Q: What chemical problem does this site on CutA, a divalent-cation tolerance protein from core chlorophytes, pose?

A: Its helices and loops mix small nonpolar side chains with charged and polar groups, so a binder must cover greasy patches without stranding charges. All structures and binding effects here are computed, not observed.

Q: The target sequence is: MATAAAAAGSSGGGATDTGILVVYVTAPSADVAGSLAAALVDRQLAACVNILPGVTSVYSWKGKVEKDSEVLMMIKTQAHLLERLTAQVKALHPYDEPEVIALPVVGGSASYMAWLRDSTAAADRE

The starting nanobody, numbered sequentially, is: QVQLQESGGGLVQAGGSLRLSCAASGTISIILRSGWYRQAPGKERELVAGILDTGGGFYADSVKGRFTISRDNAKNTVYLQMNSLKPEDTAVYYCAVRQADELDLSEYKEYWGQGTQVTVSS

Co-folded model of the target and the binder:
Amino acid sequence: MATAAAAAGSSGGGATDTGILVVYVTAPSADVAGSLAAALVDRQLAACVNILPGVTSVYSWKGKVEKDSEVLMMIKTQAHLLERLTAQVKALHPYDEPEVIALPVVGGSASYMAWLRDSTAAADRE
Amino acid sequence: QVQLQESGGGLVQAGGSLRLSCAASGTISIILRSGWYRQAPGKERELVAGILDTGGGFYADSVKGRFTISRDNAKNTVYLQMNSLKPEDTAVYYCAVRQADELDLSEYKEYWGQGTQVTVSS
């Protein structure tokens, strides 16, 4: 007896473009990171900022390897806000050229992503 | 336009304290960041301390633990409390403010005071 396969096609939950980014910013201290995070969230340029302590940044500068103790900000926001978020970080950050780099979010829980969009909705009208 | 007036500088012996004030006047809107900078003879201007509109302070390594920045929003005034002063702290101290454009918070203008001399004698 042959069993017919289910006729329902799988809906492709595309992992293509959620319109959401994770943005990484380093800061010299938890106090600076906290103040930056508060400003971004208050202005709805970010939905959430995780602050990760205990980061050692290693890089080459003028032919020498440098090591700095820093904190890492993991910022969740909508892609169309990236330019405004970057400008706000540069306006506030103690460094002249702060690190601001973004990674696309390819998927996640629908409820979290909906909350994220709602939490940044007022910035859309700017 | 924003005008900044520093006060509180002067001559003090090593180990002493001074409190600098920076009063902002004119057309005040959202001040994103306020800061104190200093320039000693023959040296480049350096950031000493800053404070964000959301309250976070940050400091140059050379002054951490000795200097404290604070703000009184009602008076539009930023303070720098300088304790345990050293001869190496001798410099002209400048207040600077980054004020957001009234139409676009992602844009700002930077305003500077005229400076106040701090001299720490041994």

Do leucine 32 to phenylalanine, glycine 56 to asparagine, arginine 98 to phenylalanine and leucine 105 to alanine cost this binder affinity?

A: Yes, the predicted loss is large. No reliable complex emerges, so the start remains the working design. There, Gly56, Arg98 and Leu105 all make hydrogen bonds with the target, but no single edit can be blamed.

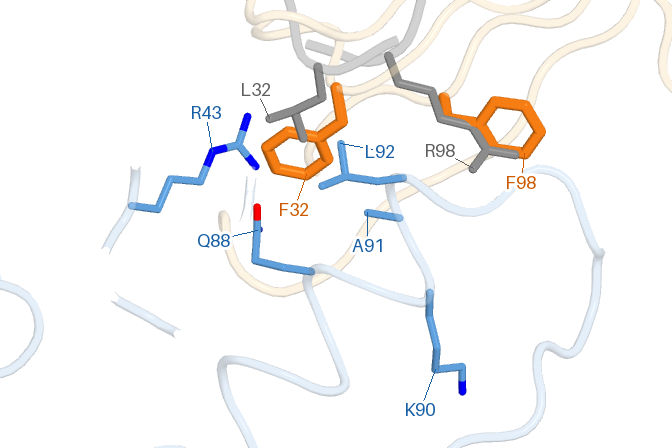
Leucine 32 and arginine 98 to phenylalanine near target Arg43, Lys90 and Ala91, with old side chains gray, new ones orange and target residues blue. Dashes in these pictures mark polar contacts in a single prediction; the text counts only contacts that most of the models share.

Q: With arginine 33 to glutamine and tyrosine 108 to valine, does the binder hold on as well?

A: No, its predicted hold is far weaker. Arg33 originally hydrogen-bonds to the backbone of target His93, and Tyr108 rests against target Ala91. Both replacements are shorter, but their placement is too uncertain to explain the loss.

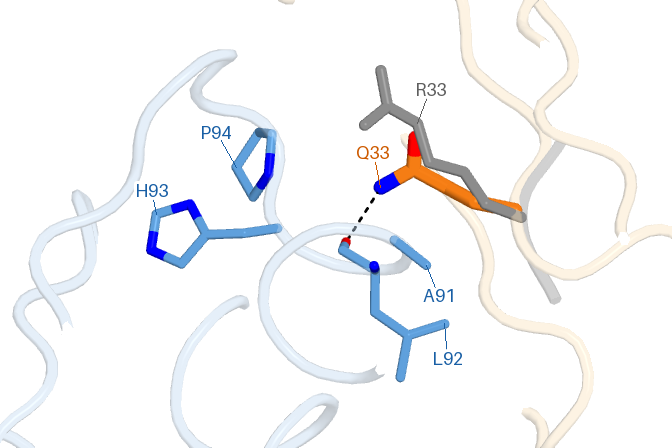
Arginine 33 to glutamine near target Leu92, His93 and Pro94.

Q: Do arginine 33 to alanine, threonine 54 to lysine, phenylalanine 58 to leucine and serine 106 to threonine reduce the hold?

A: Yes, sharply, with no dependable binding mode predicted. Alanine cannot supply Arg33's side-chain hydrogen bonding, and leucine lacks the ring that Phe58 lays on target Val32 and Pro94. Either might matter.

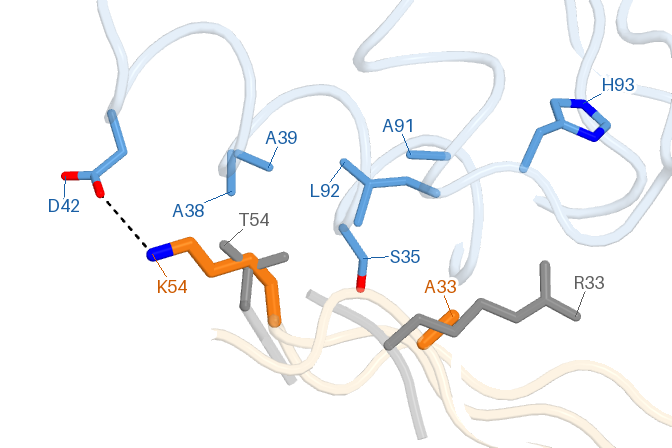
Threonine 54 to lysine and arginine 33 to alanine near target Ser35, Ala38 and His93.

Q: Is affinity lost with leucine 32 to glutamate, aspartate 53 to asparagine and tyrosine 108 to valine?

A: Yes, predicted affinity falls steeply, and the complex is unresolved. Asparagine removes the charge behind Asp53's salt bridge to target Arg43, one possible cost.

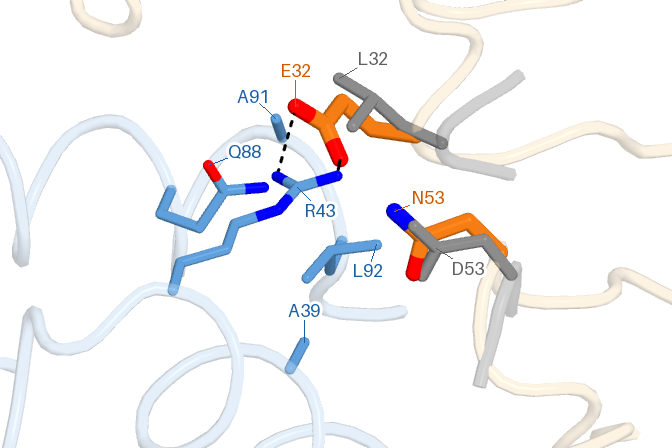
Leucine 32 to glutamate and aspartate 53 to asparagine near target Arg43 and Gln88.

Q: Does it hold as well with just leucine 32 to glutamate and tyrosine 108 to valine?

A: No, the modelled hold is again far weaker, without a credible placement. This pair is enough to upset the starting design even with Asp53 intact.

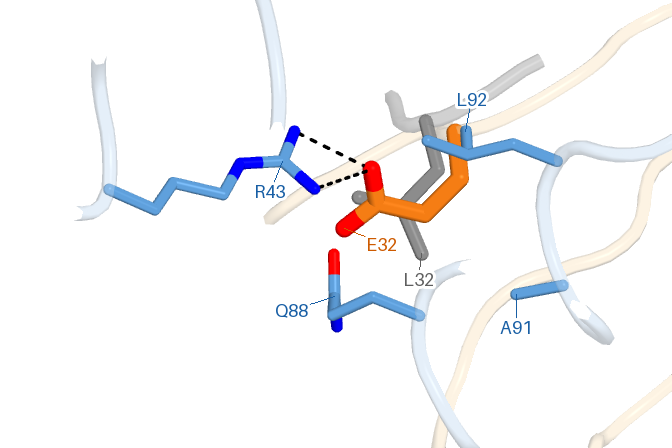
Leucine 32 to glutamate near target Arg43, Gln88 and Leu92.

Q: Do threonine 54 to aspartate and glycine 56 to valine loosen the hold?

A: No, the predicted hold becomes firmer, and this is now the working design. In CDR2, Asp54 hydrogen-bonds to target Ser35, where threonine reached the backbone. Val56 trades glycine's backbone bond for packing against target Asp31, Val32 and Ser35, plausibly covering more surface. Binder Ser106 gains hydrogen bonds to target Arg43 and Gln88, although Asp53's salt bridge disappears.

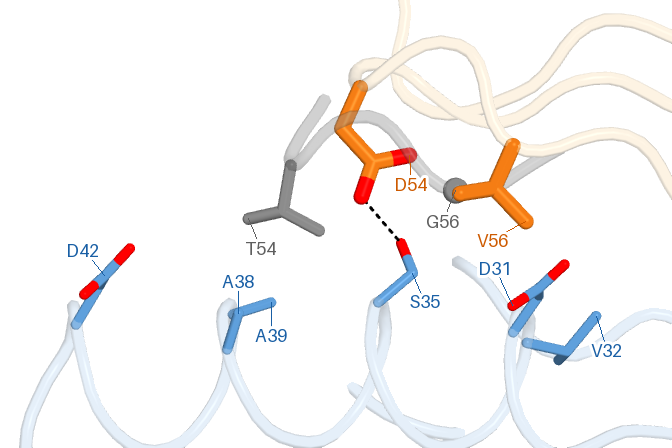
Threonine 54 to aspartate and glycine 56 to valine near target Asp31, Val32 and Ser35.

Q: Do arginine 33 to glutamine, aspartate 53 to asparagine and tyrosine 108 to valine now cost affinity?

A: Yes, a great deal of predicted affinity, and no trustworthy complex forms. Asp53 has no stable partner to lose, so suspicion falls on Arg33, which lies against target Leu92 and Pro94, and on Tyr108.

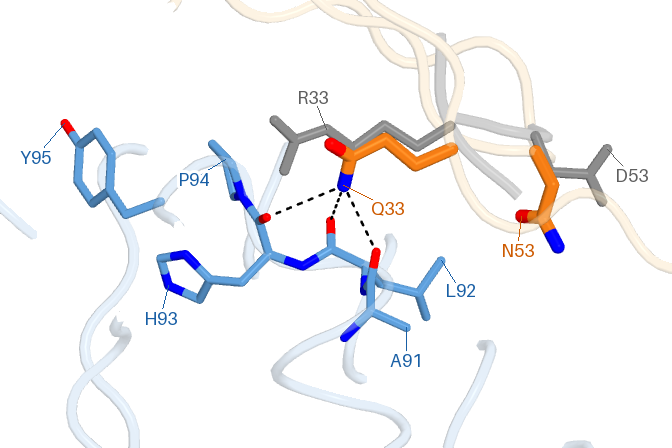
Arginine 33 to glutamine and aspartate 53 to asparagine near target Leu92, His93 and Pro94.

Q: Does the hold survive aspartate 54 to threonine, phenylalanine 58 to tryptophan and serine 106 to tyrosine?

A: It is predicted to weaken. Thr54 and Trp58 keep their predecessors' partners. Tyr106 leans on target Leu45 and Arg84 but gives up serine's bonds to Arg43 and Gln88, perhaps a poor exchange. Binder Arg98 also loses its bond to the backbone of target Ala91.

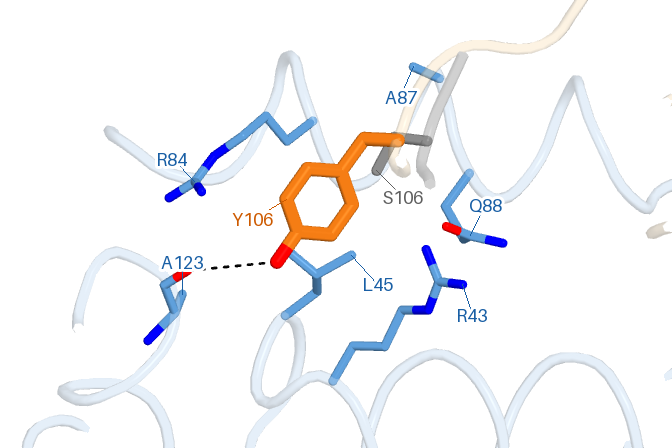
Serine 106 to tyrosine near target Arg43, Leu45, Arg84 and Gln88.

Q: Do leucine 32 to glutamate, alanine 100 to leucine and tyrosine 108 to valine reduce the hold?

A: No, the computed hold strengthens, and all three join the working design. In CDR1, Glu32 keeps leucine's contact with target Leu92 while adding a salt bridge to Arg43 and a hydrogen bond to Gln88. In CDR3, Leu100 reaches target Ala87, Gln88 and Ala91, where alanine made no lasting contact, and Val108 covers Ala87 as well as Ala91. Binder Arg98 gains a salt bridge to target Asp96.

Glu32 with Val108 fares badly in the starting design, so the pair seems to need Leu100, the CDR2 edits, or both.

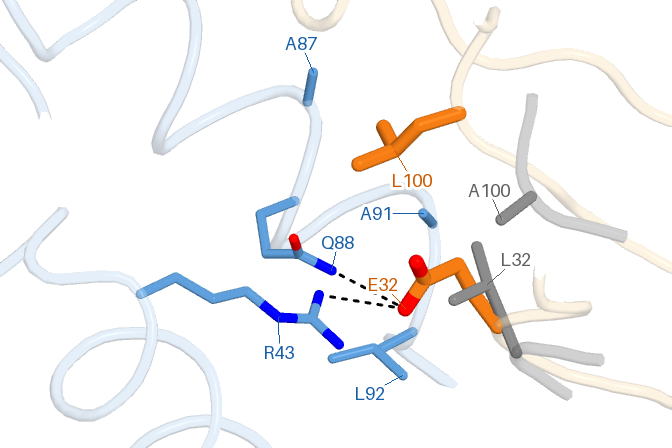
Leucine 32 to glutamate and alanine 100 to leucine near target Arg43, Gln88 and Ala91.

Q: Is affinity lost with isoleucine 28 to valine, arginine 33 to glutamine, aspartate 53 to asparagine and glycine 57 to threonine?

A: No, predicted affinity rises, and the working design takes all four. Gln33's amide bonds to the backbone of target Leu92 and His93, where arginine bonded to His93 and Pro94. Asn53 only grazes the target, and Val28 and Thr57 make no steady contact. The contacts do not clearly explain the gain, but Gln33 and Asn53, both present in earlier losses, evidently fit this setting.

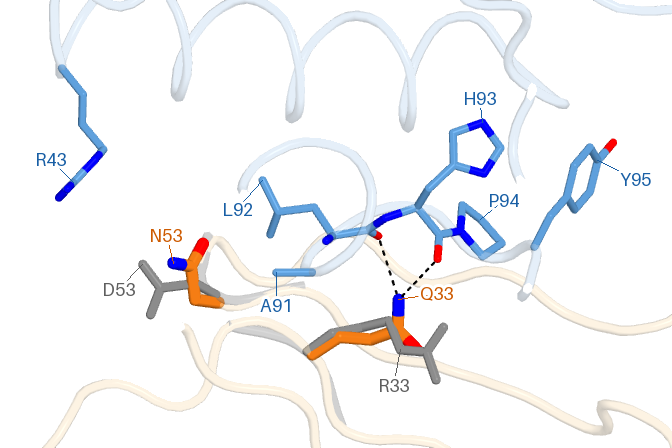
Arginine 33 to glutamine and aspartate 53 to asparagine near target Leu92, His93 and Pro94.

Q: Does it hold as well with glutamate 32 to glycine, phenylalanine 58 to glutamine and serine 106 to isoleucine?

A: No, the predicted hold is much poorer. Glycine gives up Glu32's bond to target Gln88 and most of its packing. Gln58 bonds to target Ser29 but leaves Val32, which probably prefers a nonpolar partner. Ile106 meets target Glu83 and Arg84, as serine does in the working design.

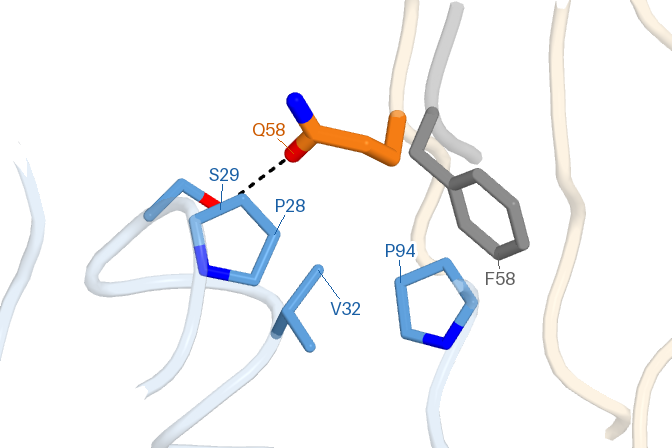
Phenylalanine 58 to glutamine near target Ser29, Val32 and Pro94.

Q: Do leucine 105 to asparagine and valine 108 to leucine reduce the hold?

A: Yes, the modelled hold is reduced. Binder position 105 only skims the target either way. The longer Leu108 touches target Lys90 and Ala91 but leaves Ala87, suggesting that valine fits these alanines better.

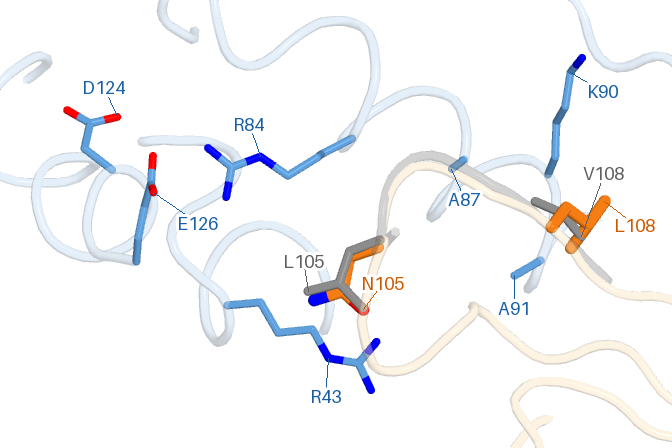
Valine 108 to leucine and leucine 105 to asparagine near target Arg84, Ala87, Lys90 and Ala91.

Q: Do leucine 52 to tyrosine, aspartate 54 to glutamate and arginine 98 to leucine cost affinity?

A: Yes, the predicted drop is large. Tyr52 adds contacts and Glu54 still bonds to target Ser35, but Leu98 cannot replace arginine's salt bridge to target Asp96 or its bonds to the Lys90 and His93 backbone. The binder shifts, and its Glu32 and Gln33 lose hydrogen bonds too.

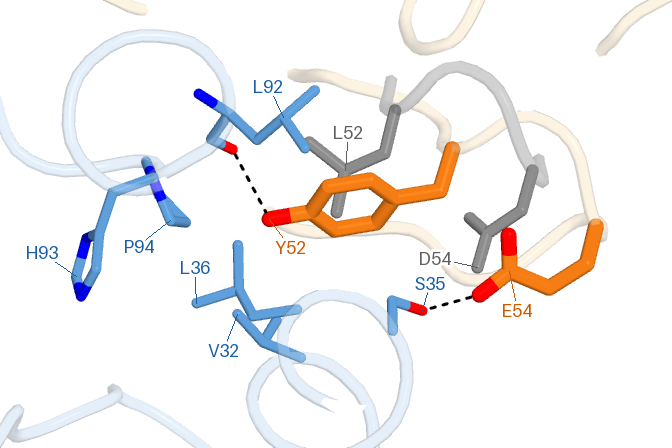
Leucine 52 to tyrosine and aspartate 54 to glutamate near target Val32, Ser35 and Leu92.

Q: Does it hold as well with arginine 98 to lysine, leucine 100 to methionine, serine 106 to alanine and valine 108 to tryptophan?

A: No, it is predicted to hold far less well. Lys98 keeps the backbone bonds but misses target Asp96, perhaps because it lacks arginine's broad, forked tip. Met100 and Ala106 retain the same partners, while bulky Trp108 adds target Lys90. The lost salt bridge is a plausible but unisolated cause.

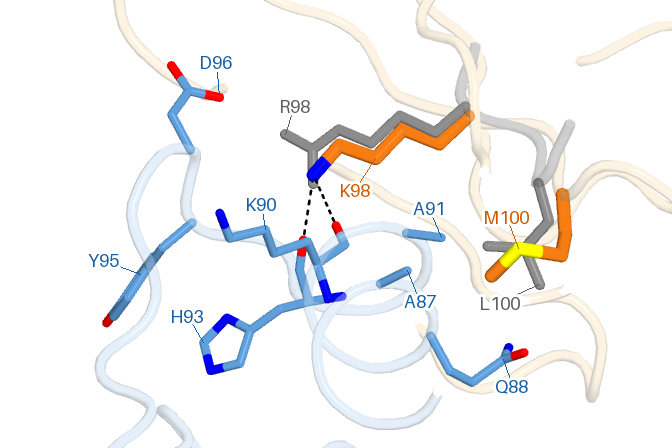
Arginine 98 to lysine and leucine 100 to methionine near target Lys90, Ala91, His93 and Asp96.

Q: Do arginine 98 to tyrosine and leucine 105 to phenylalanine reduce the hold?

A: Yes, greatly, and the prediction settles on no convincing complex. Leu105 contributes little contact, so losing Arg98's charge and hydrogen bonds seems the likelier cause.

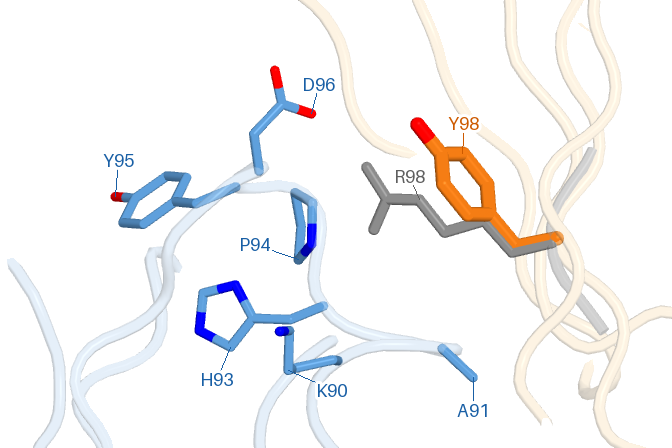
Arginine 98 to tyrosine, overlaid on the working design's pose, near target Lys90, His93 and Asp96.

Q: Which design is best overall?

A: The one combining Val28, Glu32, Gln33, Asn53, Asp54, Val56, Thr57, Leu100 and Val108. It is predicted to bind far better than the start, with a confidently modelled interface.

Its sequence is: QVQLQESGGGLVQAGGSLRLSCAASGTVSIIEQSGWYRQAPGKERELVAGILNDGVTFYADSVKGRFTISRDNAKNTVYLQMNSLKPEDTAVYYCAVRQLDELDLSEVKEYWGQGTQVTVSS

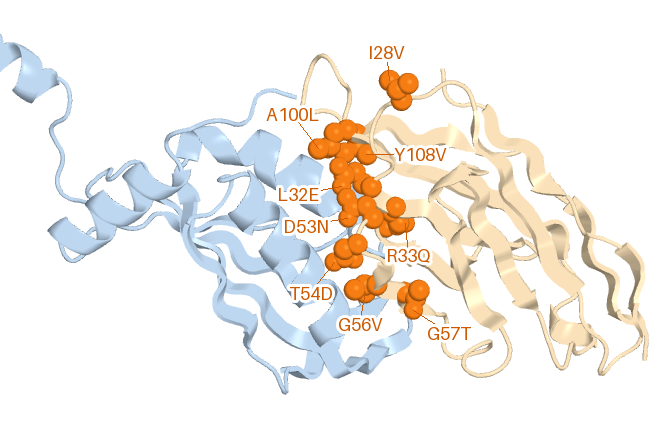
The final complex, with the target pale blue, the binder pale orange and side chains that differ from the start as orange spheres.

Q: What does this target want from a binder?

A: The predictions favor aliphatic Leu100 and compact Val108 over the target's Ala87 and Ala91, Leu52 against its Leu92, and Val56 and aromatic Phe58 around its Val32. They favor polar partners alongside: Glu32 for target Gln88, Gln33 for the Leu92 and His93 backbone, Asp54 for Ser35, and Arg98 for both backbone and Asp96. Framework Glu44 adds a salt bridge to target Lys62.

They disfavor designs that replace the binder's Arg98 or Phe58, strip Glu32 to glycine, or enlarge Ser106 or Val108. These lessons all come from grouped edits, and a side chain's predicted value can depend on its neighbours.